Mutating a minibinder against a bacterial thioesterase

The starting design is a 93-residue minibinder that rests its second helix and third strand against a patch of strands and loops on a bacterial thioesterase. All structures and binding effects described here are inferred by computation, not observed in experiments.

The target sequence: MPFVHEVEVLEADIDNLGHASNLVYLRWVQDAALAHSTALGFSEQAYLARGQAWVVRKHEIEYLRATVAGDRLRIETRVTTMKAANSLRKTEIYRASELVCRASTDWVYVDLARGRPARIPDDMRSAFPLEP

The starting binder: MSMEEHIQKVLDLLEKINVGGLEVEVFEIGDNYADMLFRQGDKEVEVKVEYPNNAETEEELDRQKQDFMEMVDDNIEFAFGIELDLEELLAEQ

Predicted starting complex, target first:
Amino acid sequence: MPFVHEVEVLEADIDNLGHASNLVYLRWVQDAALAHSTALGFSEQAYLARGQAWVVRKHEIEYLRATVAGDRLRIETRVTTMKAANSLRKTEIYRASELVCRASTDWVYVDLARGRPARIPDDMRSAFPLEP
Amino acid sequence: MSMEEHIQKVLDLLEKINVGGLEVEVFEIGDNYADMLFRQGDKEVEVKVEYPNNAETEEELDRQKQDFMEMVDDNIEFAFGIELDLEELLAEQ
């Protein structure tokens, strides 16, 4: 089952057209991924203590319906694949039963000192259920 | 096939496909690492891939070979933006 993260669209999220900015959807996608990792015991502090980090290599995002201040959104996120240093994550954003945004995010695990991909540790690999 | 033989096969494949003008040169292959130089035009990136090289079964060896290819794929993609799938490409040979 995907991890669920909930967000309310704020007035600060709204652009001059009266809808949530496209940039805000990317923030929500990344926030949900961090919340998922944190719930499994892998906070940003935990990664940094190892001298490592997840970085986004690529986002593919579809903006399917506009959202407005006060909308309550349910964000479902899941890891679909995990290679030696890379994982693919799928995220779907709903307003009630309506899909408003869909994203696919390619994450790379990196060693910060070397600036290069690092192998995903076995404990981390085991903690994330893969949901193709 | 040994890890050393596998690594050479991967390097030969990379040279053959020459995708994006990517070239590879071997600095050193040790007991548990391959130290390679990748070049695309004027950009050069040294990539050292470590692996445990201690397989006791064919299944462990196959996993180590796959892991090596995935690390090479990820390093090439990270440095040059070239998306490869060495496992798939090698299977087509």

On the binder's strand, Glu46 and Glu50 make backbone hydrogen bonds to the target's Arg116 and Arg119, respectively. Along the helix, Glu70 lies against target Lys83 and bonds to the backbone of Ala84, while Met71 touches target Ala84 and Arg119. The binder's Asp74, Asn75 and Phe78 gather around target Pro117, with Asp74 also bonding to the backbone of target Ala85 and Phe78 reaching target Val110. Binder Glu77 forms a salt bridge with target Arg57.

What happens on changing glutamate 46 to tyrosine? The mutation is predicted to be severely damaging. The original residue bonds to target Arg116 through the backbone, which tyrosine could also do, yet the variant cannot be placed reliably on the target. That leaves no new contacts to explain the loss.

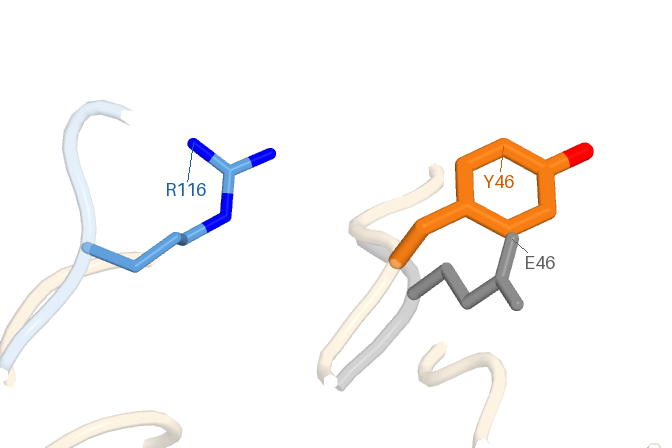
Glutamate 46 to tyrosine beside target Arg116, with the old side chain gray, the new one orange and the target residue blue. Here and below, any dashes link polar atoms that lie close in one sampled model; only those that persist from model to model count as bonds in the text.

How about glutamate 77 to asparagine, on the helix? This is predicted to be beneficial. Glutamate pairs with target Arg57 but also sits near the negative charge of target Asp106. Asparagine still touches Arg57 and hydrogen bonds to it, so the gain probably comes from keeping a polar partner while shedding the repulsion. This variant becomes the best design so far, and in it binder Asp74 touches and hydrogen bonds to target Asn86.

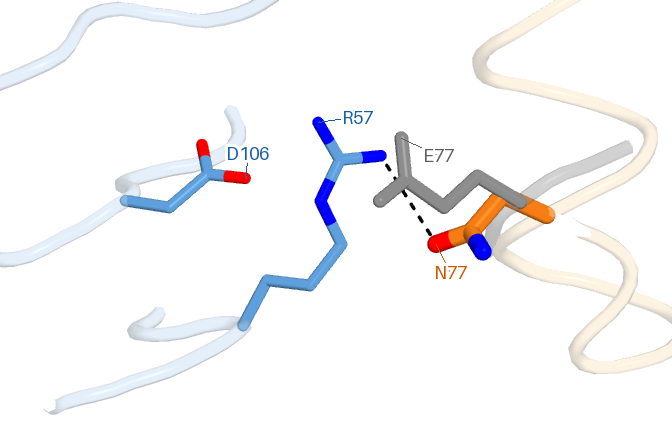
Glutamate 77 to asparagine, with target Arg57 and Asp106.

What if asparagine 75 goes to histidine and asparagine 77 back to glutamate? The pair is predicted to be deleterious. His75 meets target Pro117 as asparagine does, while Glu77 restores both the salt bridge and the like charge near target Asp106. Binder Asp74 also lets go of target Asn86. Renewed repulsion is a plausible cause, though histidine may contribute.

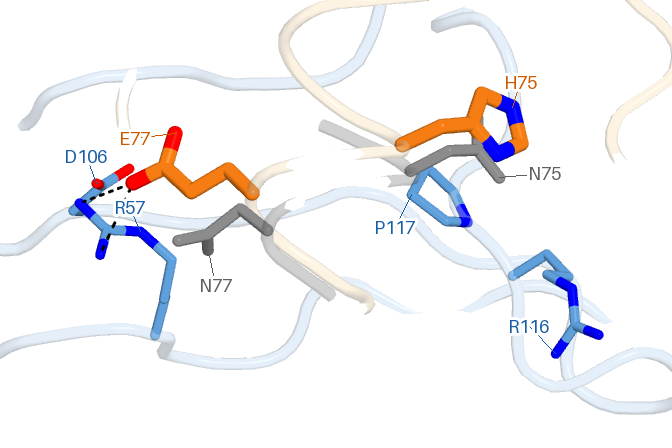
Asparagine 75 to histidine and asparagine 77 to glutamate, with target Arg57, Asp106, Arg116 and Pro117.

How does the binder take glutamate 50 to leucine with methionine 71 to alanine? The prediction is strongly deleterious, and no dependable bound arrangement emerges. Both original residues contact target Arg119. Removing a negative charge near it and shortening a hydrophobic side chain against it could each matter, but this variant cannot separate them.

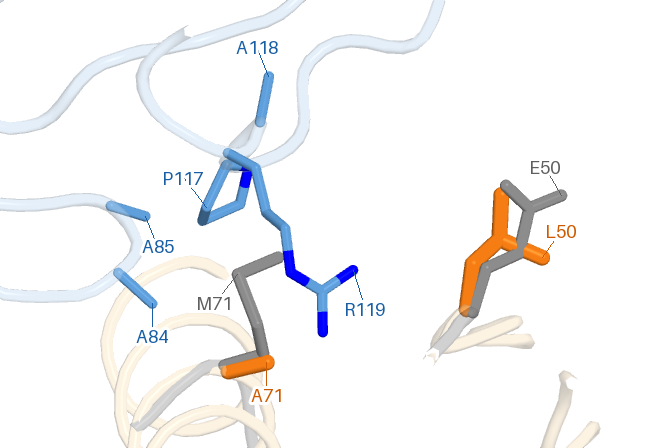
Glutamate 50 to leucine and methionine 71 to alanine, laid onto the earlier design's pose near target Ala84 and Arg119.

What comes of aspartate 74 to tyrosine plus asparagine 75 to glutamine? Together they are predicted to be highly damaging. Both original residues sit against target Pro117, and Asp74 also meets target Ala85 and Asn86. Larger side chains may crowd this spot, although the variant's placement is too uncertain to show it.

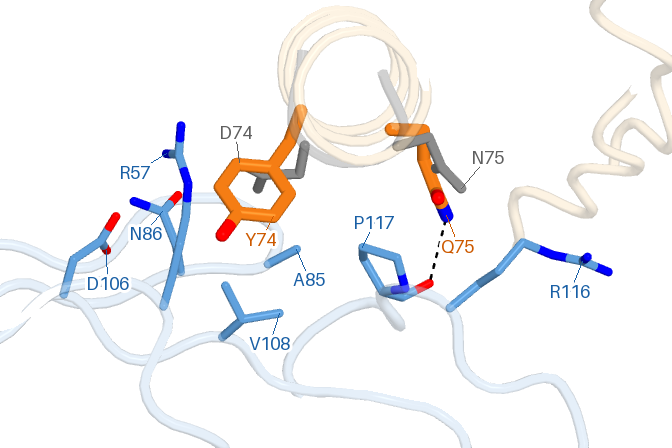
Aspartate 74 to tyrosine and asparagine 75 to glutamine, with target residues including Ala85, Asn86 and Pro117.

What does glutamate 56 to lysine do? It is predicted to be neutral. This binder loop position has no lasting contact with the target before or after, which probably explains why reversing its charge matters so little. The mutation is not carried forward.

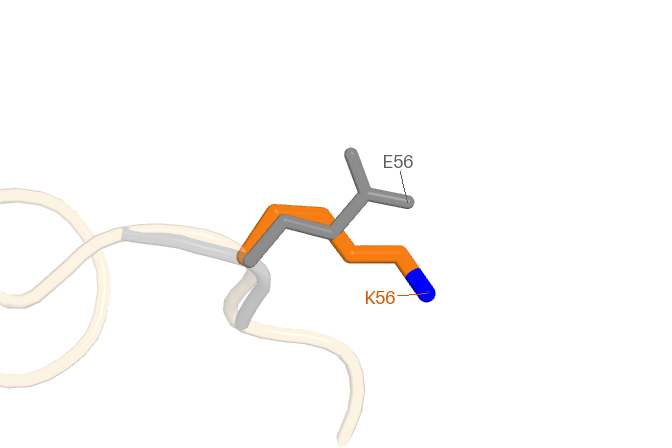
Glutamate 56 to lysine, with no target residue near enough to draw.

And aspartate 74 to glutamine with asparagine 75 to tryptophan? This combination is predicted to be damaging. Gln74 reaches target Val108 but gives up Asn86, and Trp75 spreads across target Arg116 and Pro117. Meanwhile, binder Asn77 loses its hold on target Arg57. The added packing apparently fails to make up for what is disturbed.

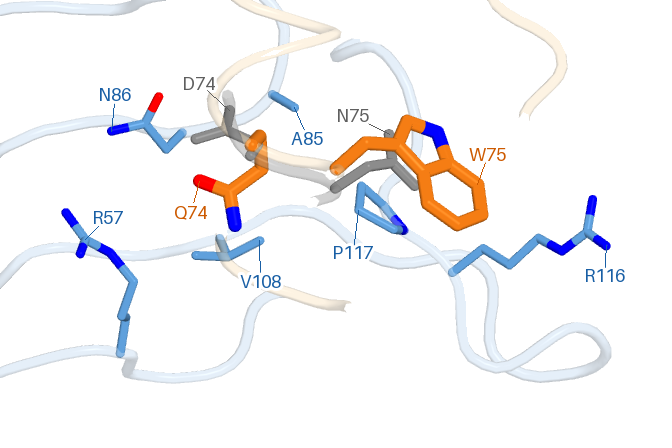
Aspartate 74 to glutamine and asparagine 75 to tryptophan, near target Asn86, Val108, Arg116 and Pro117.

What follows from glutamate 50 to lysine? A strongly deleterious effect is predicted. The backbone bond to target Arg119 survives, but binder Asp74 parts from target Asn86 and Pro117. A positive charge in place of a negative one may be unwelcome beside the arginine, even with the backbone bond intact.

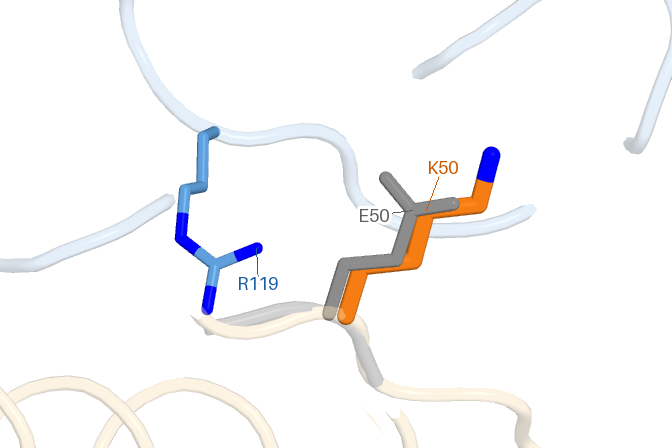
Glutamate 50 to lysine beside target Arg119.

How do glutamate 46 to tryptophan and aspartate 74 to isoleucine fare together? They are predicted to be tolerated, with about no net change. Trp46 retains the backbone bond to target Arg116. Ile74 cannot hydrogen bond through its side chain, but lies against target Asn86, Val108 and Pro117. Hydrophobic contact may replace the lost bond, or the mutations may offset each other. Neither is kept.

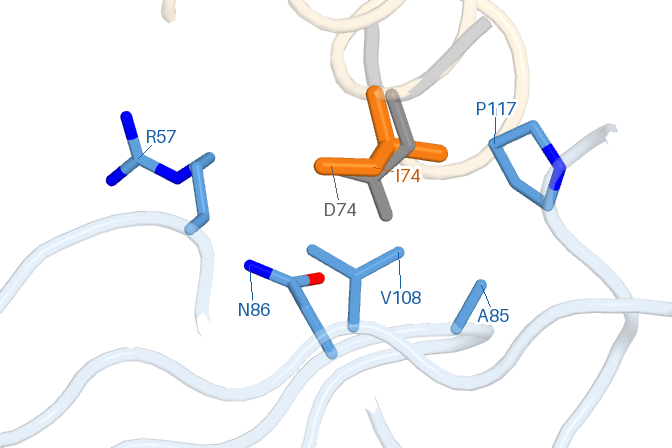
Aspartate 74 to isoleucine, with target residues including Asn86, Val108 and Pro117.

What about asparagine 75 to lysine? This is predicted to be very damaging, leaving the binder without a well-defined position on the target. Asn75 rests against target Pro117, with Arg116 next along the chain, so a long, positive side chain may suit neither the space nor the local charge.

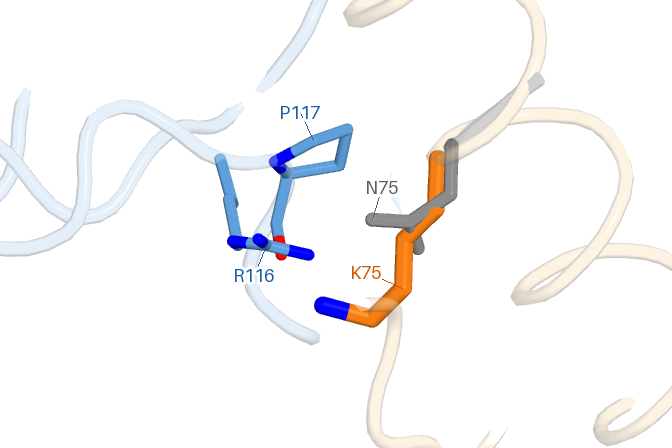
Asparagine 75 to lysine, laid onto the earlier design's pose beside target Arg116 and Pro117.

Where does glutamate 50 to arginine lead? It is predicted to be deleterious. The backbone bond to target Arg119 remains, while binder Asp74 loses its contact with target Asn86. Repulsion between the arginines is a reasonable inference, though the contacts do not say why the penalty is smaller than with lysine.

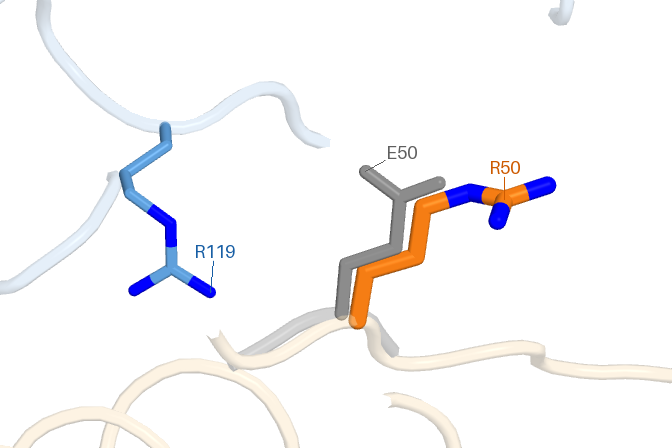
Glutamate 50 to arginine beside target Arg119.

What is the effect of valine 45 to leucine with glutamate 70 to serine? The variant is predicted to be severely deleterious. On the strand, Leu45 presses against target Arg116, which valine only grazes. Ser70 still touches target Lys83 but lacks the bond to the Ala84 backbone, perhaps because it is too short. Packing also disappears between binder Asp74 and target Ala85, and between binder Asn77 and target Arg57. Either mutation could be responsible.

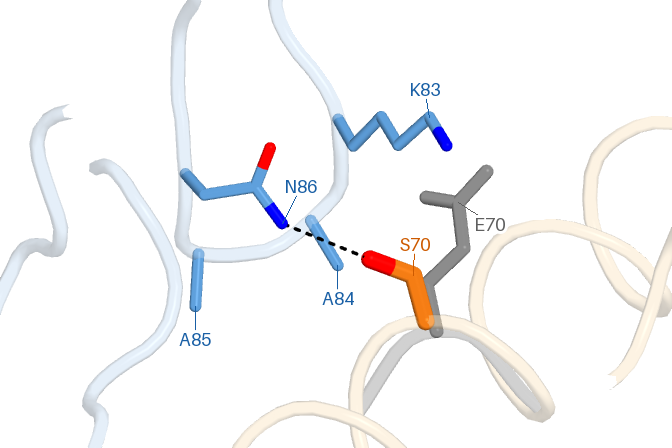
Glutamate 70 to serine, with target Lys83, Ala84, Ala85 and Asn86.

How does glutamate 50 to phenylalanine turn out? The prediction is highly damaging. The backbone bond to target Arg119 persists, and the helix contacts shift: binder Asp73 gains a salt bridge to target Lys83, and Phe78 reaches target Val108. Binder Asp74 leaves target Pro117 and switches its bond to the backbone of Asn86. Since phenylalanine is uncharged, added positive charge cannot be the whole problem at position 50.

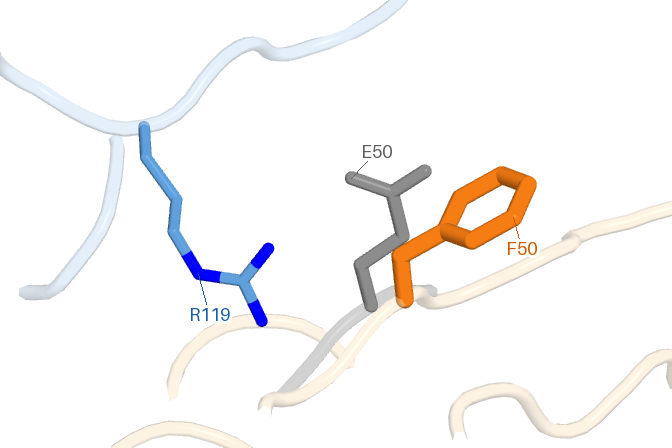
Glutamate 50 to phenylalanine beside target Arg119.

What if valine 47 goes to glutamine and glutamate 70 to tryptophan? These are predicted to be strongly damaging together. Gln47, on the strand, makes fuller contact with target Arg116. Trp70 covers target Lys83 and Ala84 but loses the hydrogen bond to that loop, which may be costly. Binder Asp74 and Phe78 also shift as in the previous variant, so the cause remains ambiguous.

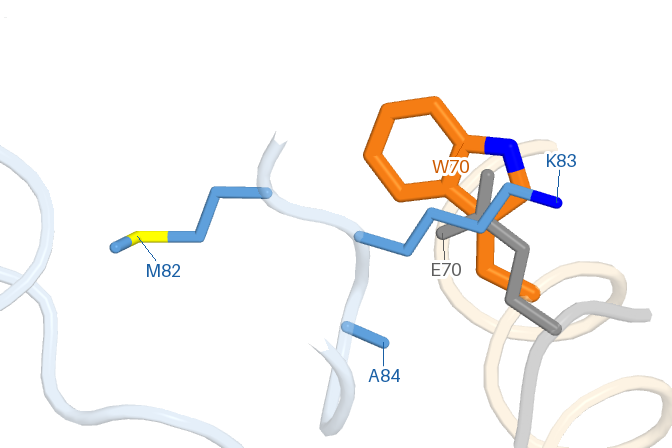
Glutamate 70 to tryptophan, with target Met82, Lys83 and Ala84.

What happens with aspartate 67 to isoleucine? The mutation is predicted to be deleterious. Either side chain at this helix position only brushes target Ala84 and Arg119. However, binder Glu50 loses its backbone bond to Arg119, and binder Pro52 comes against that arginine. The aspartate's charge may help hold Arg119 in place.

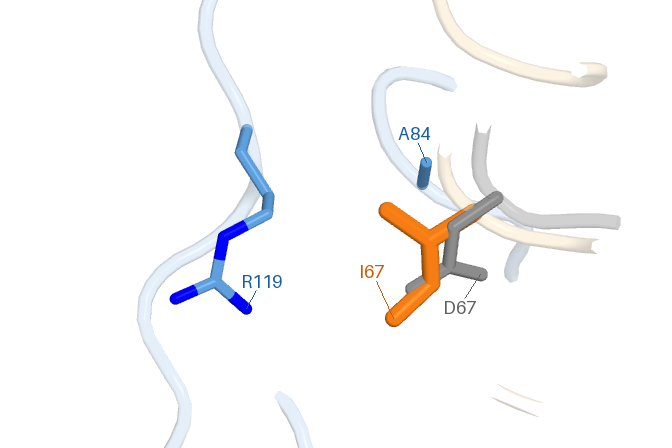
Aspartate 67 to isoleucine, with target Ala84 and Arg119.

And glutamate 50 to methionine? A damaging effect is predicted. The backbone bond to target Arg119 holds, but binder Asp74 separates from target Asn86. Positive and uncharged replacements alike fare poorly here, suggesting that glutamate's negative charge is useful near Arg119.

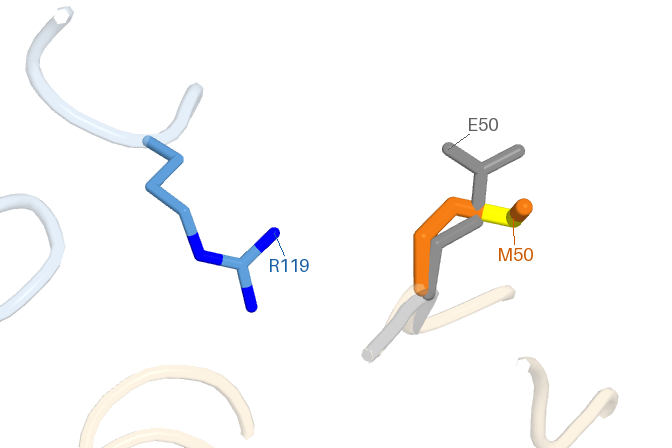
Glutamate 50 to methionine beside target Arg119.

How does the design respond to valine 49 to tryptophan? This is predicted to be severely damaging, and no trustworthy bound arrangement is found. Val49 sits on the strand and just skims target Arg119. A large ring might disrupt the binder's own packing or obstruct the target, but the contacts cannot settle this.

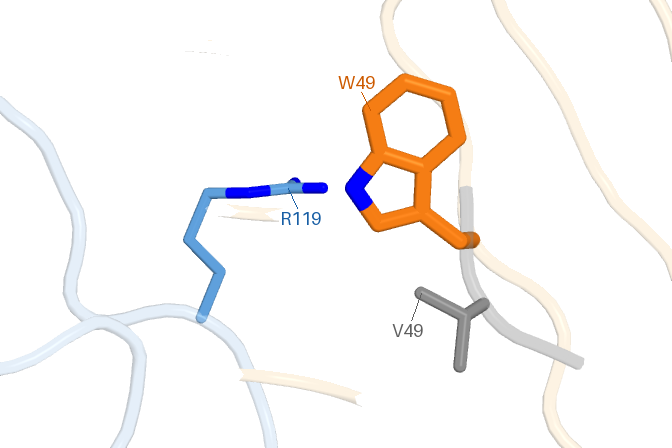
Valine 49 to tryptophan near target Arg119.

What do glutamate 46 to arginine and aspartate 74 to tyrosine do together? The result is predicted to be highly deleterious. The original residues bond to target Arg116 and Asn86, respectively, whereas the variant's position is unresolved. Charge repulsion at 46 and crowding at 74 are both plausible, but neither mutation is tested alone.

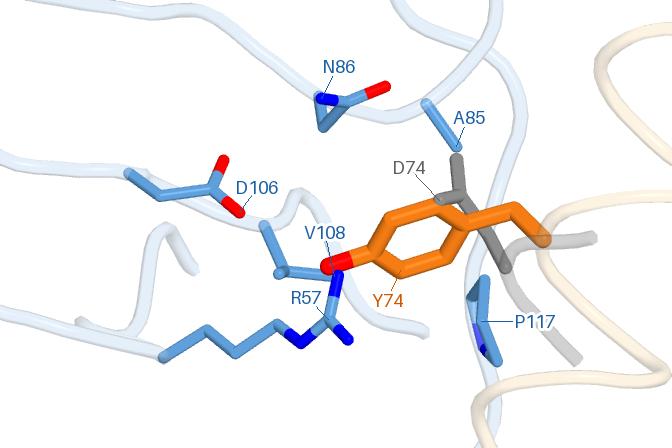
Aspartate 74 to tyrosine, with target residues including Ala85, Asn86, Val108 and Pro117.

What comes of glycine 30 to tyrosine with aspartate 74 to alanine? The pair is predicted to be advantageous, and both are carried forward. Tyr30, in a binder loop, has no persistent target contact, just like the glycine. Ala74 gives up target Ala85 and Asn86 but stays against Pro117, and binder Phe78 gains target Val108. A small, helix-favoring alanine may let the helix settle better, though Tyr30 could be helping through the binder's own fold.

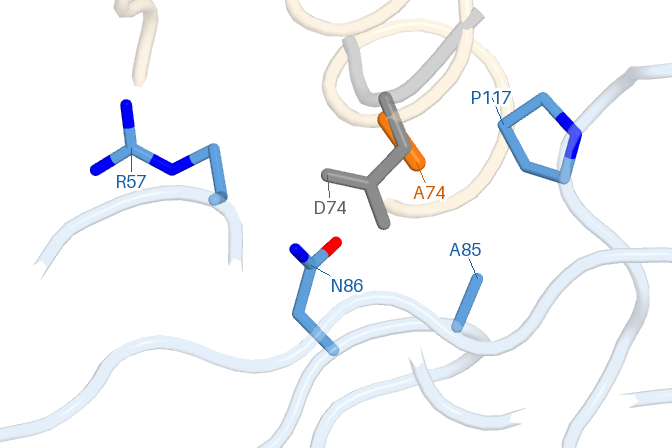
Aspartate 74 to alanine, with target Arg57, Ala85, Asn86 and Pro117.

That variant is the best design overall. Its mutations, glycine 30 to tyrosine, aspartate 74 to alanine and glutamate 77 to asparagine, are together predicted to be strongly advantageous over the start.

Its sequence: MSMEEHIQKVLDLLEKINVGGLEVEVFEIYDNYADMLFRQGDKEVEVKVEYPNNAETEEELDRQKQDFMEMVDANINFAFGIELDLEELLAEQ

The interface is modelled with confidence and includes salt bridges from binder Asp67 to target Arg119 and from binder Glu83, in a loop, to target Arg57.

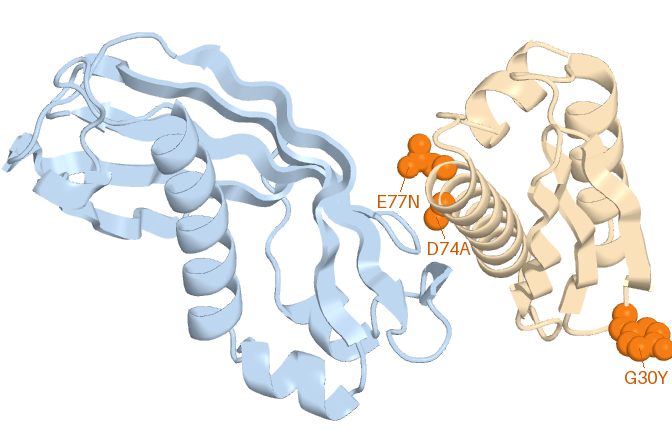
The whole final complex, with the target pale blue, the binder pale orange and the side chains that differ from the start as orange spheres.

Against this target, the predictions favor a helix that fits closely over Pro117, Val108 and Val110. Binder Phe78 supplies the broad hydrophobic contact, with compact residues at 74 and 75 beside it. Position 74 does not appear to need a hydrogen bond: alanine features in the best design and isoleucine in a tolerated one, each alongside another mutation. Every variant with tyrosine at 74 or a larger residue at 75 fares worse. At 77, the preference is for a neutral, polar side chain that bonds to target Arg57 without bringing negative charge near Asp106.

Around target Arg119, the predictions favor keeping the binder's acidic Glu50 and Asp67 and its hydrophobic Met71, with Glu70 bonding to the backbone of target Ala84. They argue against positive or hydrophobic replacements at 50, tryptophan at 49 and tyrosine at 46, although tryptophan at 46 is tolerated in one pairing. Extra contact alone is a poor guide, since several variants that touch new parts of the target are still predicted to bind less well.